An alanine, exposed on a helix and ringed by leucines, glutamates, a valine and an arginine, lay at the centre of the site. The target was a bacterial response regulatory domain-containing protein, and the binder was a nanobody. Every structure and outcome here was predicted by computation, and none was measured.

Target sequence: MRRKKVLLVDDSHTVLMLHQMMMVERGYETLIARDGLEALARVEVEAPDLVVLDIHMPHLDGLQTCRALRERESTRHTPIILCSTRMEPASVQAGFDSGCTDYLTKPFAGSELAALLNRYLGSERGTRGD

Starting nanobody: EVQLVESGGGLVKPGGSLRLSCAASGFTFSSNALFWFRQAPGKEREFVSAIFASGSTHYADSVKGRFTISRDNAKNSLYLQMNSLRAEDTAVYYCVTYVFSGSDSSLYWGQGTLVTVSS

Backbone model:
């Protein structure tokens, strides 16, 4: 089985390192981007199976990045998890209006992120079909 | 090895136009997204425009409708057509790209070309 590939997008080096360690520990391959512009460029070169996307970034924020990903055929249906420290209903609604698949409030445990990844990437691997 | 060389800057009056060019080498130009950033005196670098391998484009709100980004893959060249220039457009303009390797990337900046909008 090819390992599932997760694109991690955050402008904080420390957050990227932490999330990368969490995902690698759980058997995922990771790609990183430090802002929305880099993320959009990255997906054209190497398609991820899921995107973990921070909202607050310079130049192109996570809401703008999510909208742009949805406008592209290659990522139109890719699971996108938005991450934010904001829990207000209006902030969460803005995330879903941008086209995200789910919204995760920071800080979160590695197990919480892993549960979402399993949900959207299909931890079952199908019927092992054969 | 990656080189980005901007040209086309200069002095122009408000309301005028300029066309910037960026000659690129050392990477697969047609496969990479390309960007214009600018830095005004005393300010941080800010995003201006992007063009992606797919041909899709993005613009900062401050330049939307006045600036047009384009690329010529045959010439490995990136362009920025700047119309209706304003004093606040005065800045050094940079050509920028990411080159990806493994899980990470390398960010490359040109040396910049100065645009001065003044009467």
């Amino acid at each position: 089985m090819r390992r599932k590939k997760v694109l991690l997008v955050d402008d904080s080096h420390t957050v990227l390192m932490l999330h990368q360690m969490m995902m690698v520990e759980r058997g995922y391959e990771t790609l990183i981007a430090r802002d929305g512009l880099e993320a959009l460029a990255r997906v054209e070169v190497e398609a991820p199976d899921l995107v973990v996307l921070d909202i607050h970034m310079p130049h192109l924020d996570g809401l703008q990045t999510c909208r742009a990903l949805r406008e592209r055929e290659s990522t139109r249906h890719t699971p996108i998890i938005l991450c934010s420290t904001r829990m207000e209903p209006a902030s969460v609604q803005a995330g879903f209006d941008s086209g995200c698949t789910d919204y995760l409030t920071k800080p979160f445990a590695g197990s919480e992120l892993a549960a979402l990844l399993n949900r959207y990437l299909g931890s079952e691997r199908g019927t092992r079909g054969d | 090895e990656v080189q980005l060389v901007e040209s086309g800057g200069g002095l122009v009056k408000p309301g005028g136009s300029l066309r910037l060019s960026c000659a690129a080498s050392g990477f697969t130009f047609s496969s990479n997204a390309l960007f214009w950033f600018r830095q005004a005196p005393g300010k941080e670098r800010e995003f201006v425009s992007a063009i992606f391998a797919s041909g899709s484009t993005h613009y900062a709100d401050s330049v939307k409708g006045r600036f047009t980004i384009s690329r010529d893959n045959a010439k490995n060249s990136l362009y920025l057509q700047m119309n209706s220039l304003r004093a606040e457009d005065t800045a050094v303009y940079y050509c920028v790209t990411y080159v990806f390797s493994g899980s990470d990337s390398s960010l490359y900046w040109g040396q910049g070309t100065l645009v001065t909008v003044s009467s």

Numbering runs sequentially along each chain and follows no antibody scheme. At the start, the central alanine, target Ala41, was covered by binder Ala33 from CDR1, Phe52 from CDR2 and Phe100 from CDR3. Binder Phe35, Phe37 and Phe47 gathered around target Leu37. CDR2 hydrogen-bonded to target Glu44, while CDR3 made polar contacts with target Arg34, Glu38 and Arg42. Each variant was built on the incumbent, the best design so far, and compared with it.

The first variant combined p.Phe100Trp and p.Ser105Gly in CDR3, and predicted affinity decreased sharply. Phe100 had rested against target Glu38, Ala41, Arg42 and Val45, while Ser105 had hydrogen-bonded to Glu38. The variant could not be placed reliably on the target. The larger indole may have crowded the helix, or glycine may have loosened the loop by adding flexibility and removing a hydroxyl.

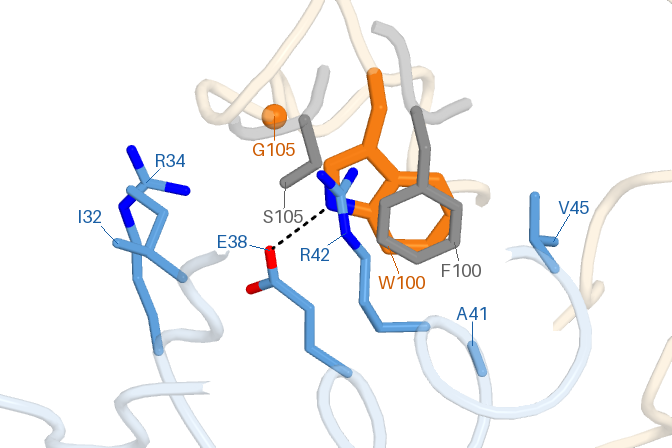
The edits p.Phe100Trp and p.Ser105Gly, with old side chains gray, new ones orange, and target residues including Glu38, Ala41 and Arg42 blue. Throughout, dashed lines are the polar contacts of just the one model drawn; a bond that most other predictions lack is treated as absent in the text.

Pairing p.Phe100Tyr with p.Asp104Phe also came out far behind in the prediction. In CDR3, Asp104 had lain against target Ile32 and formed a salt bridge with target Arg34. Phenylalanine could not supply that charge, and tyrosine at position 100 added a hydroxyl needing water or a polar partner. Either might have mattered, but no dependable complex emerged to distinguish them.

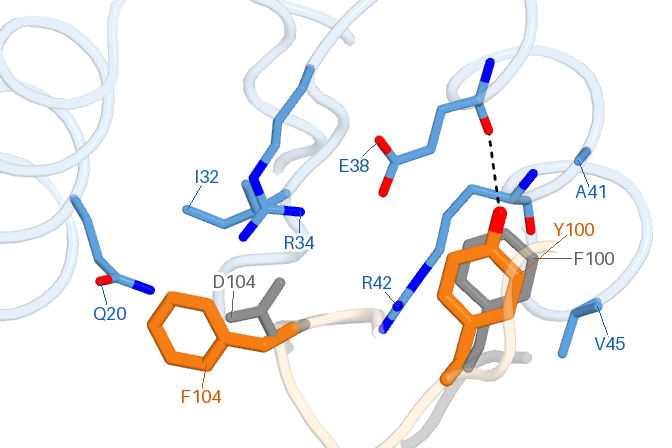
The edits p.Phe100Tyr and p.Asp104Phe, with target Ile32, Arg34, Glu38 and Arg42.

With p.His58Phe in CDR2 and p.Phe100Ile in CDR3, predicted affinity increased. His58 had only grazed target Leu40 and Ala68, whereas Phe58 settled against Gln64, Arg67 and Ala68 on a second target helix. Ile100 kept target Ala41, Arg42 and Val45 but gave up Glu38. The nanobody shifted, bringing its Phe35 onto target Leu40 and its Phe52 onto Ala68. Binder Phe47 exchanged target Leu37 and His59 for Leu60, and binder Ala33 left Ala41. A more hydrophobic ring and a trimmer CDR3 side chain plausibly helped the binder span both helices, although their contributions could not be separated. Both edits were carried forward.

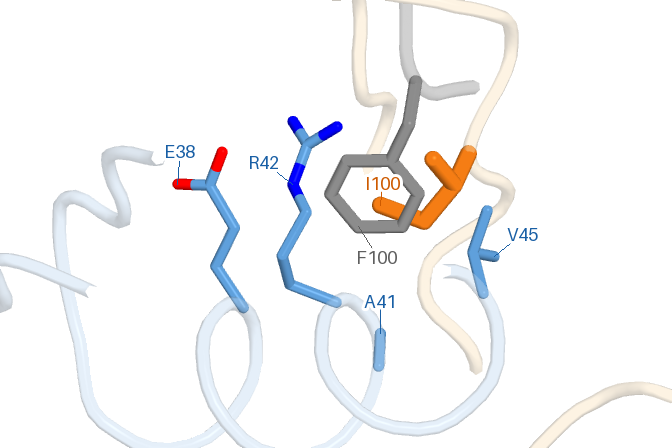
The edit p.Phe100Ile, with target Glu38, Ala41, Arg42 and Val45.

The combination of p.Ala53Arg in CDR2 and p.Tyr98Lys in CDR3 was expected to reduce affinity. Arg53 preserved the backbone hydrogen bond to target Glu44 and added packing and a bond to that residue's main chain. Tyr98 had hydrogen-bonded to target Asp35 and covered Asp35, Leu37, Glu38 and Ala41. Lys98 retained most of that packing and formed salt bridges with Asp35 and Glu38, while binder Leu107 lost target His59. The new charges perhaps failed to repay the cost of shedding water and immobilizing long side chains.

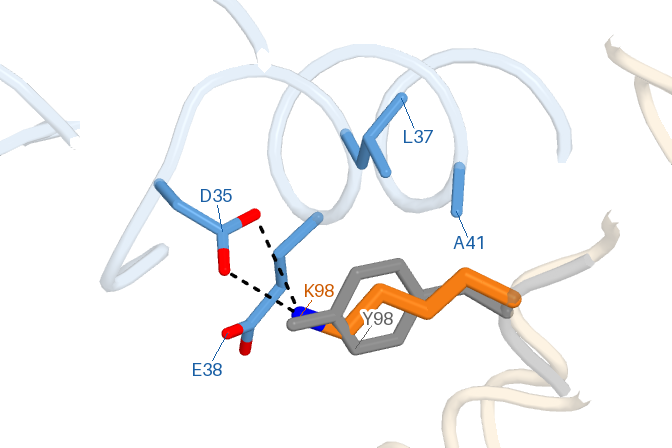
The edit p.Tyr98Lys, with target Asp35, Leu37, Glu38 and Ala41.

After p.Asn32Pro in CDR1 and p.Phe58Tyr in CDR2, predicted affinity decreased greatly. Asn32 had scarcely reached target Glu44, and Pro32 now met Ala41, Glu44 and Val45. Tyr58, however, lay on target Leu40 and Ala68, abandoning Gln64 and Arg67. As the nanobody moved, its Phe35 lost Leu40, its Phe52 lost Ala68, and some starting contacts returned. Poorer coverage of the second helix may have outweighed what proline added.

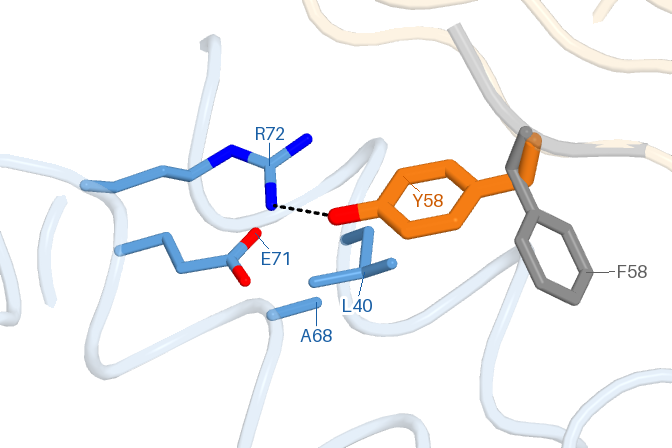
The edit p.Phe58Tyr, with target Leu40, Ala68, Glu71 and Arg72, and the old binder superimposed on the new pose.

A variant bearing p.Ile100Val and p.Ser103Gly in CDR3 came out far behind in the prediction. Val100 touched the same target residues as isoleucine had: Ala41, Arg42 and Val45. Ser103 had made a backbone hydrogen bond to target Arg42, which Gly103 merely brushed. Glycine can form such bonds, so the loss suggested a changed or more mobile loop. Valine, one carbon smaller, may also have filled its patch less snugly.

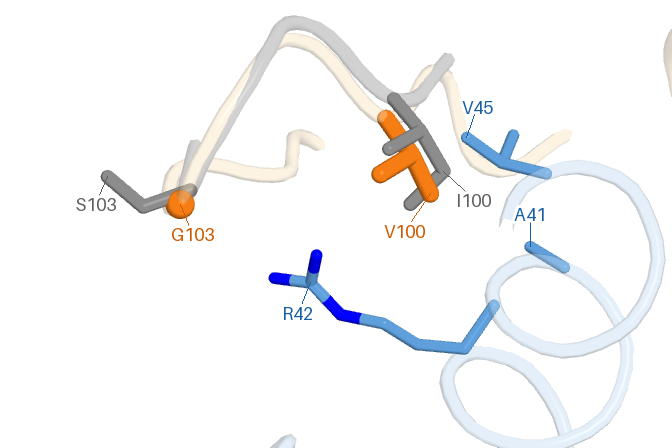
The edits p.Ile100Val and p.Ser103Gly, with target Ala41, Arg42 and Val45.

Together, p.Phe58Gly and p.Tyr98Phe were expected to reduce affinity severely. Glycine removed the binder ring that had covered target Gln64, Arg67 and Ala68, and Phe98 lacked the hydroxyl that had allowed a bond to target Asp35. No trustworthy binding arrangement was found, so the cost of stripping the second helix of that ring remained an inference.

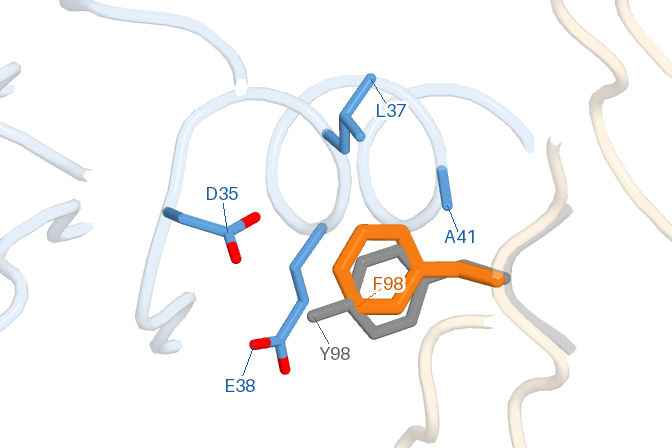
The edit p.Tyr98Phe, with target Asp35, Leu37, Glu38 and Ala41.

The neighbouring CDR2 edits p.Thr57Lys and p.Phe58Trp brought a large decrease in predicted affinity. Lys57, like threonine before it, only skimmed target Glu71. Trp58 kept the phenylalanine's partners and extended to target Leu60 and Glu71, while binder Ser105 gained a hydrogen bond to target Arg34. These contacts did not explain the result, a reminder that touching more residues need not mean fitting better.

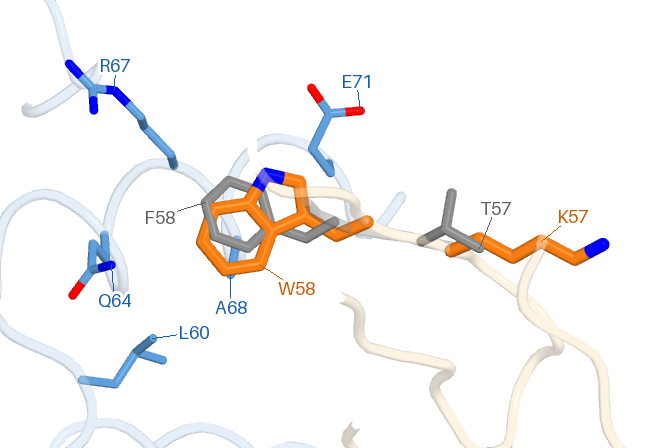
The edits p.Phe58Trp and p.Thr57Lys, with target Leu60, Gln64, Arg67, Ala68 and Glu71.

When the reversion p.Ile100Phe accompanied p.Ser103Asp, predicted affinity decreased. Phe100 regained target Glu38. Asp103 kept the backbone bond to target Arg42 and added hydrogen bonds to target Gln20 and the main chain of Ile32. The nanobody slid toward its starting arrangement, however: its Phe47 returned from target Leu60 to Leu37 and His59, its Phe35 lost Leu40, and its Phe37 lost Leu37. The added polar contacts apparently did not compensate for the rearranged hydrophobic packing.

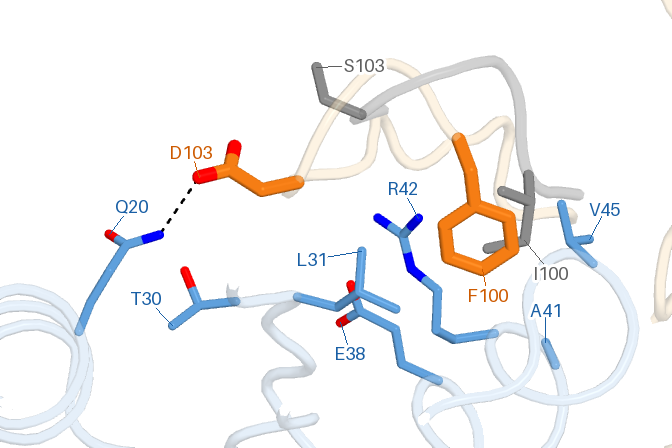
The edits p.Ile100Phe and p.Ser103Asp, with target Gln20, Glu38, Ala41, Arg42 and Val45.

Combining p.Tyr98Phe with p.Ile100Glu left the variant far behind in the prediction. Binder position 98 again lost its hydroxyl, and a carboxylate replaced the hydrocarbon that had covered target Ala41, Arg42 and Val45. Although Arg42 offered an opposite charge, target Glu38 and Glu44 lay on the same helix, so repulsion or burial of charge was a plausible penalty. The modelled complex was too uncertain to confirm this.

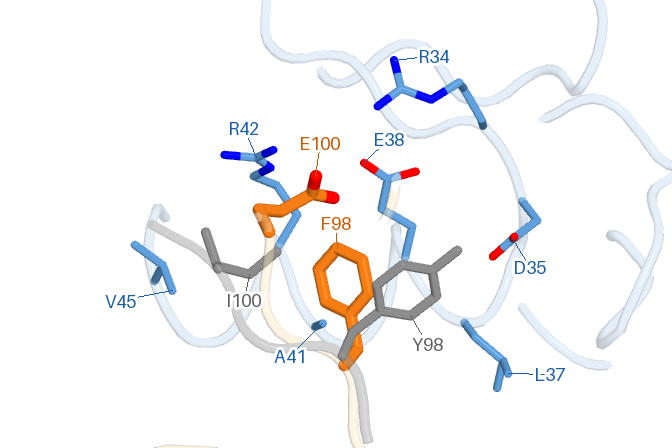
The edits p.Tyr98Phe and p.Ile100Glu, superimposed on the earlier design's pose, with target Asp35, Glu38, Ala41, Arg42 and Val45.

For p.Phe52Tyr with p.Ile100Arg, predicted affinity decreased steeply. In CDR2, Phe52 had bridged target Leu40, Glu44, Ala68 and Arg72, and tyrosine added a hydroxyl to that ring. Arginine put a long, positive side chain where isoleucine had touched target Arg42. With no credible placement to inspect, neither edit could be blamed alone, though both charges at binder position 100 had now accompanied large losses.

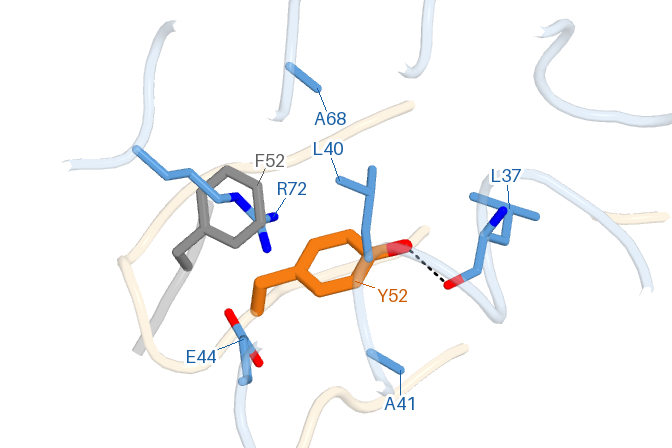
The edit p.Phe52Tyr, with target Leu40, Glu44, Ala68 and Arg72.

The variant with p.Leu34Met in CDR1 and p.Tyr98Val in CDR3 came out ahead in the prediction. Neither leucine nor methionine at position 34 made lasting contact with the target. Val98 gave up target Asp35, hydrogen bond included, but still sat against Leu37, Glu38 and Ala41. That bond was evidently dispensable here. A compact, branched side chain may have suited the helix better, or methionine may have acted indirectly through the nanobody's core. Both edits joined the incumbent.

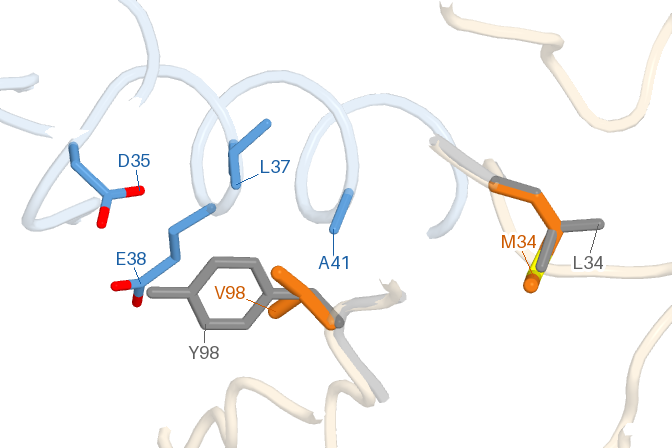
The edits p.Tyr98Val and p.Leu34Met, with target Asp35, Leu37, Glu38 and Ala41.

In CDR1, p.Ser31Arg together with p.Ala33Val was expected to enhance affinity. Arg31 stayed at the fringe of target Glu44, as serine had, without forming a salt bridge. Ala33 had leaned on Glu44 alone, whereas Val33 also reached target Leu40 and Ala41. Its extra methyl groups plausibly filled space at the centre of the site, though a longer-range electrostatic contribution from arginine could not be excluded. Both edits were kept.

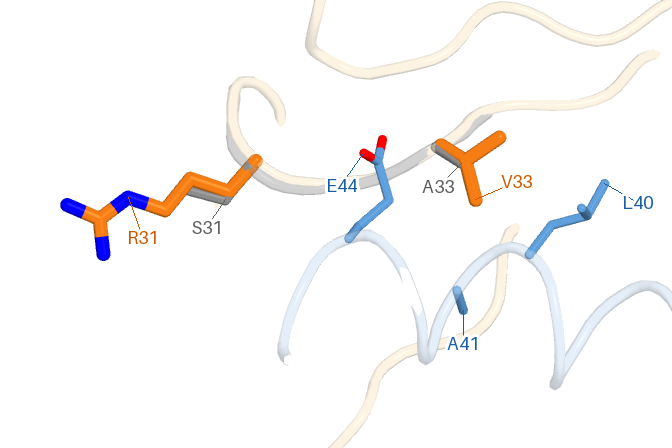
The edits p.Ala33Val and p.Ser31Arg, with target Leu40, Ala41 and Glu44.

With p.Phe52Tyr and the reversion p.Val98Tyr, predicted affinity decreased. Tyr52 retained target Leu40, Glu44 and Arg72 but traded packing against Ala68 for a hydrogen bond to its backbone. Tyr98 recovered the bond to target Asp35. Meanwhile, binder Val33 lost Leu40 and binder Phe58 lost Gln64, suggesting that accommodating the tyrosines disturbed more valuable packing.

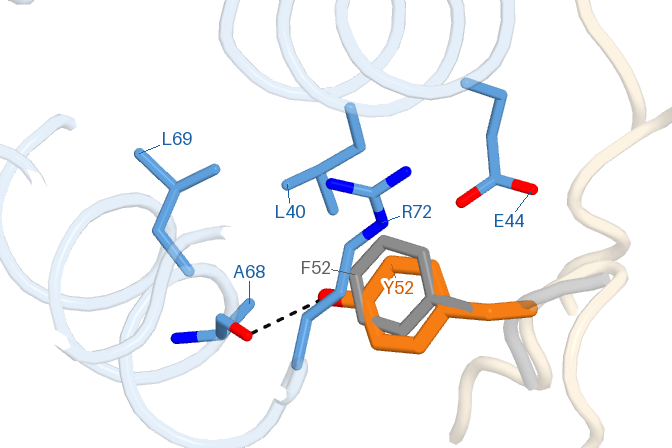
The edit p.Phe52Tyr, with target Leu40, Glu44, Ala68, Leu69 and Arg72.

The CDR2 pair p.Ser56Tyr and p.Phe58Glu came out far behind in the prediction. Ser56 had made only glancing contact with target Glu71, Arg72 and Glu73, and the variant's position could not be established. Tyrosine may have been too bulky for that edge. Glutamate, despite target Arg67 nearby, probably could not replace the flat, nonpolar face of binder Phe58.

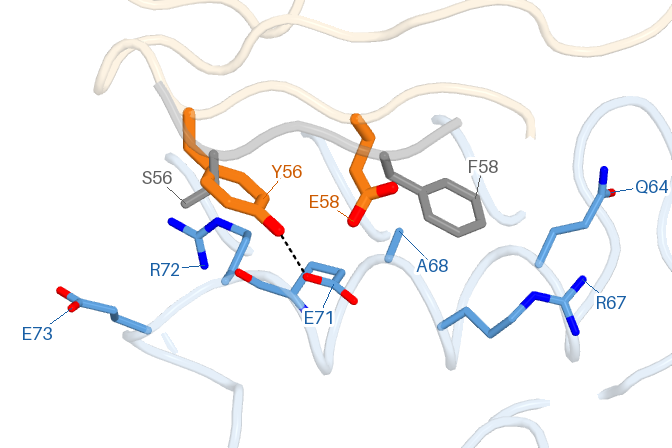
The edits p.Phe58Glu and p.Ser56Tyr, with target Gln64, Arg67, Ala68, Glu71, Arg72 and Glu73.

The best design overall therefore carried p.Ser31Arg, p.Ala33Val, p.Leu34Met, p.His58Phe, p.Tyr98Val and p.Phe100Ile. It came out far ahead of the start in the prediction, with a confidently modelled interface.

Final nanobody: EVQLVESGGGLVKPGGSLRLSCAASGFTFSRNVMFWFRQAPGKEREFVSAIFASGSTFYADSVKGRFTISRDNAKNSLYLQMNSLRAEDTAVYYCVTVVISGSDSSLYWGQGTLVTVSS

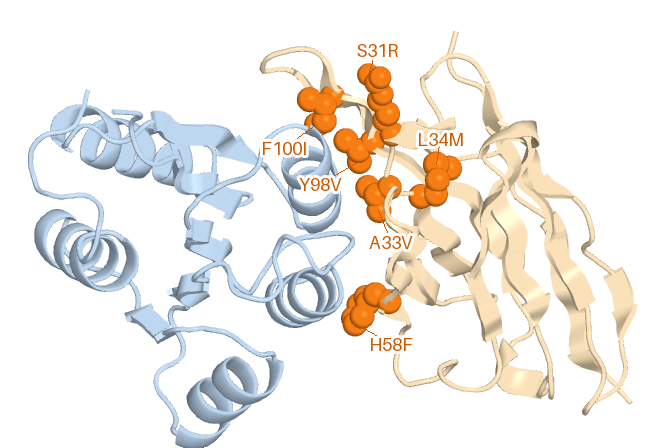
The whole final complex, with the target pale blue, the binder pale orange, and side chains that differ from the start as orange spheres.

Against this target, the predictions favored compact, branched hydrophobic residues around target Ala41: valine at binder positions 33 and 98, and isoleucine at 100. They favored phenylalanine at binder positions 52 and 58, the first bridging the helices and the second covering target Gln64, Arg67 and Ala68. Binder Phe35, Phe37, Phe47 and Leu107, never edited, completed the packing over target Leu37, Leu40, His59 and Leu60. Hydrogen bonds tied the backbone of binder Ala53 to target Glu44, the backbones of binder Gly102 and Ser103 to target Arg42, and binder Ser105 to target Arg34 and Glu38.

The predictions disfavored variants with an aromatic, charged or smaller side chain at binder position 100, any tested replacement of Phe52 or Phe58, or glycine in place of Ser103 or Ser105. Because edits came in pairs, each positional preference remained an inference. Overall, they favored well-fitted nonpolar packing across both helices over extra hydrogen bonds or salt bridges gained at its expense.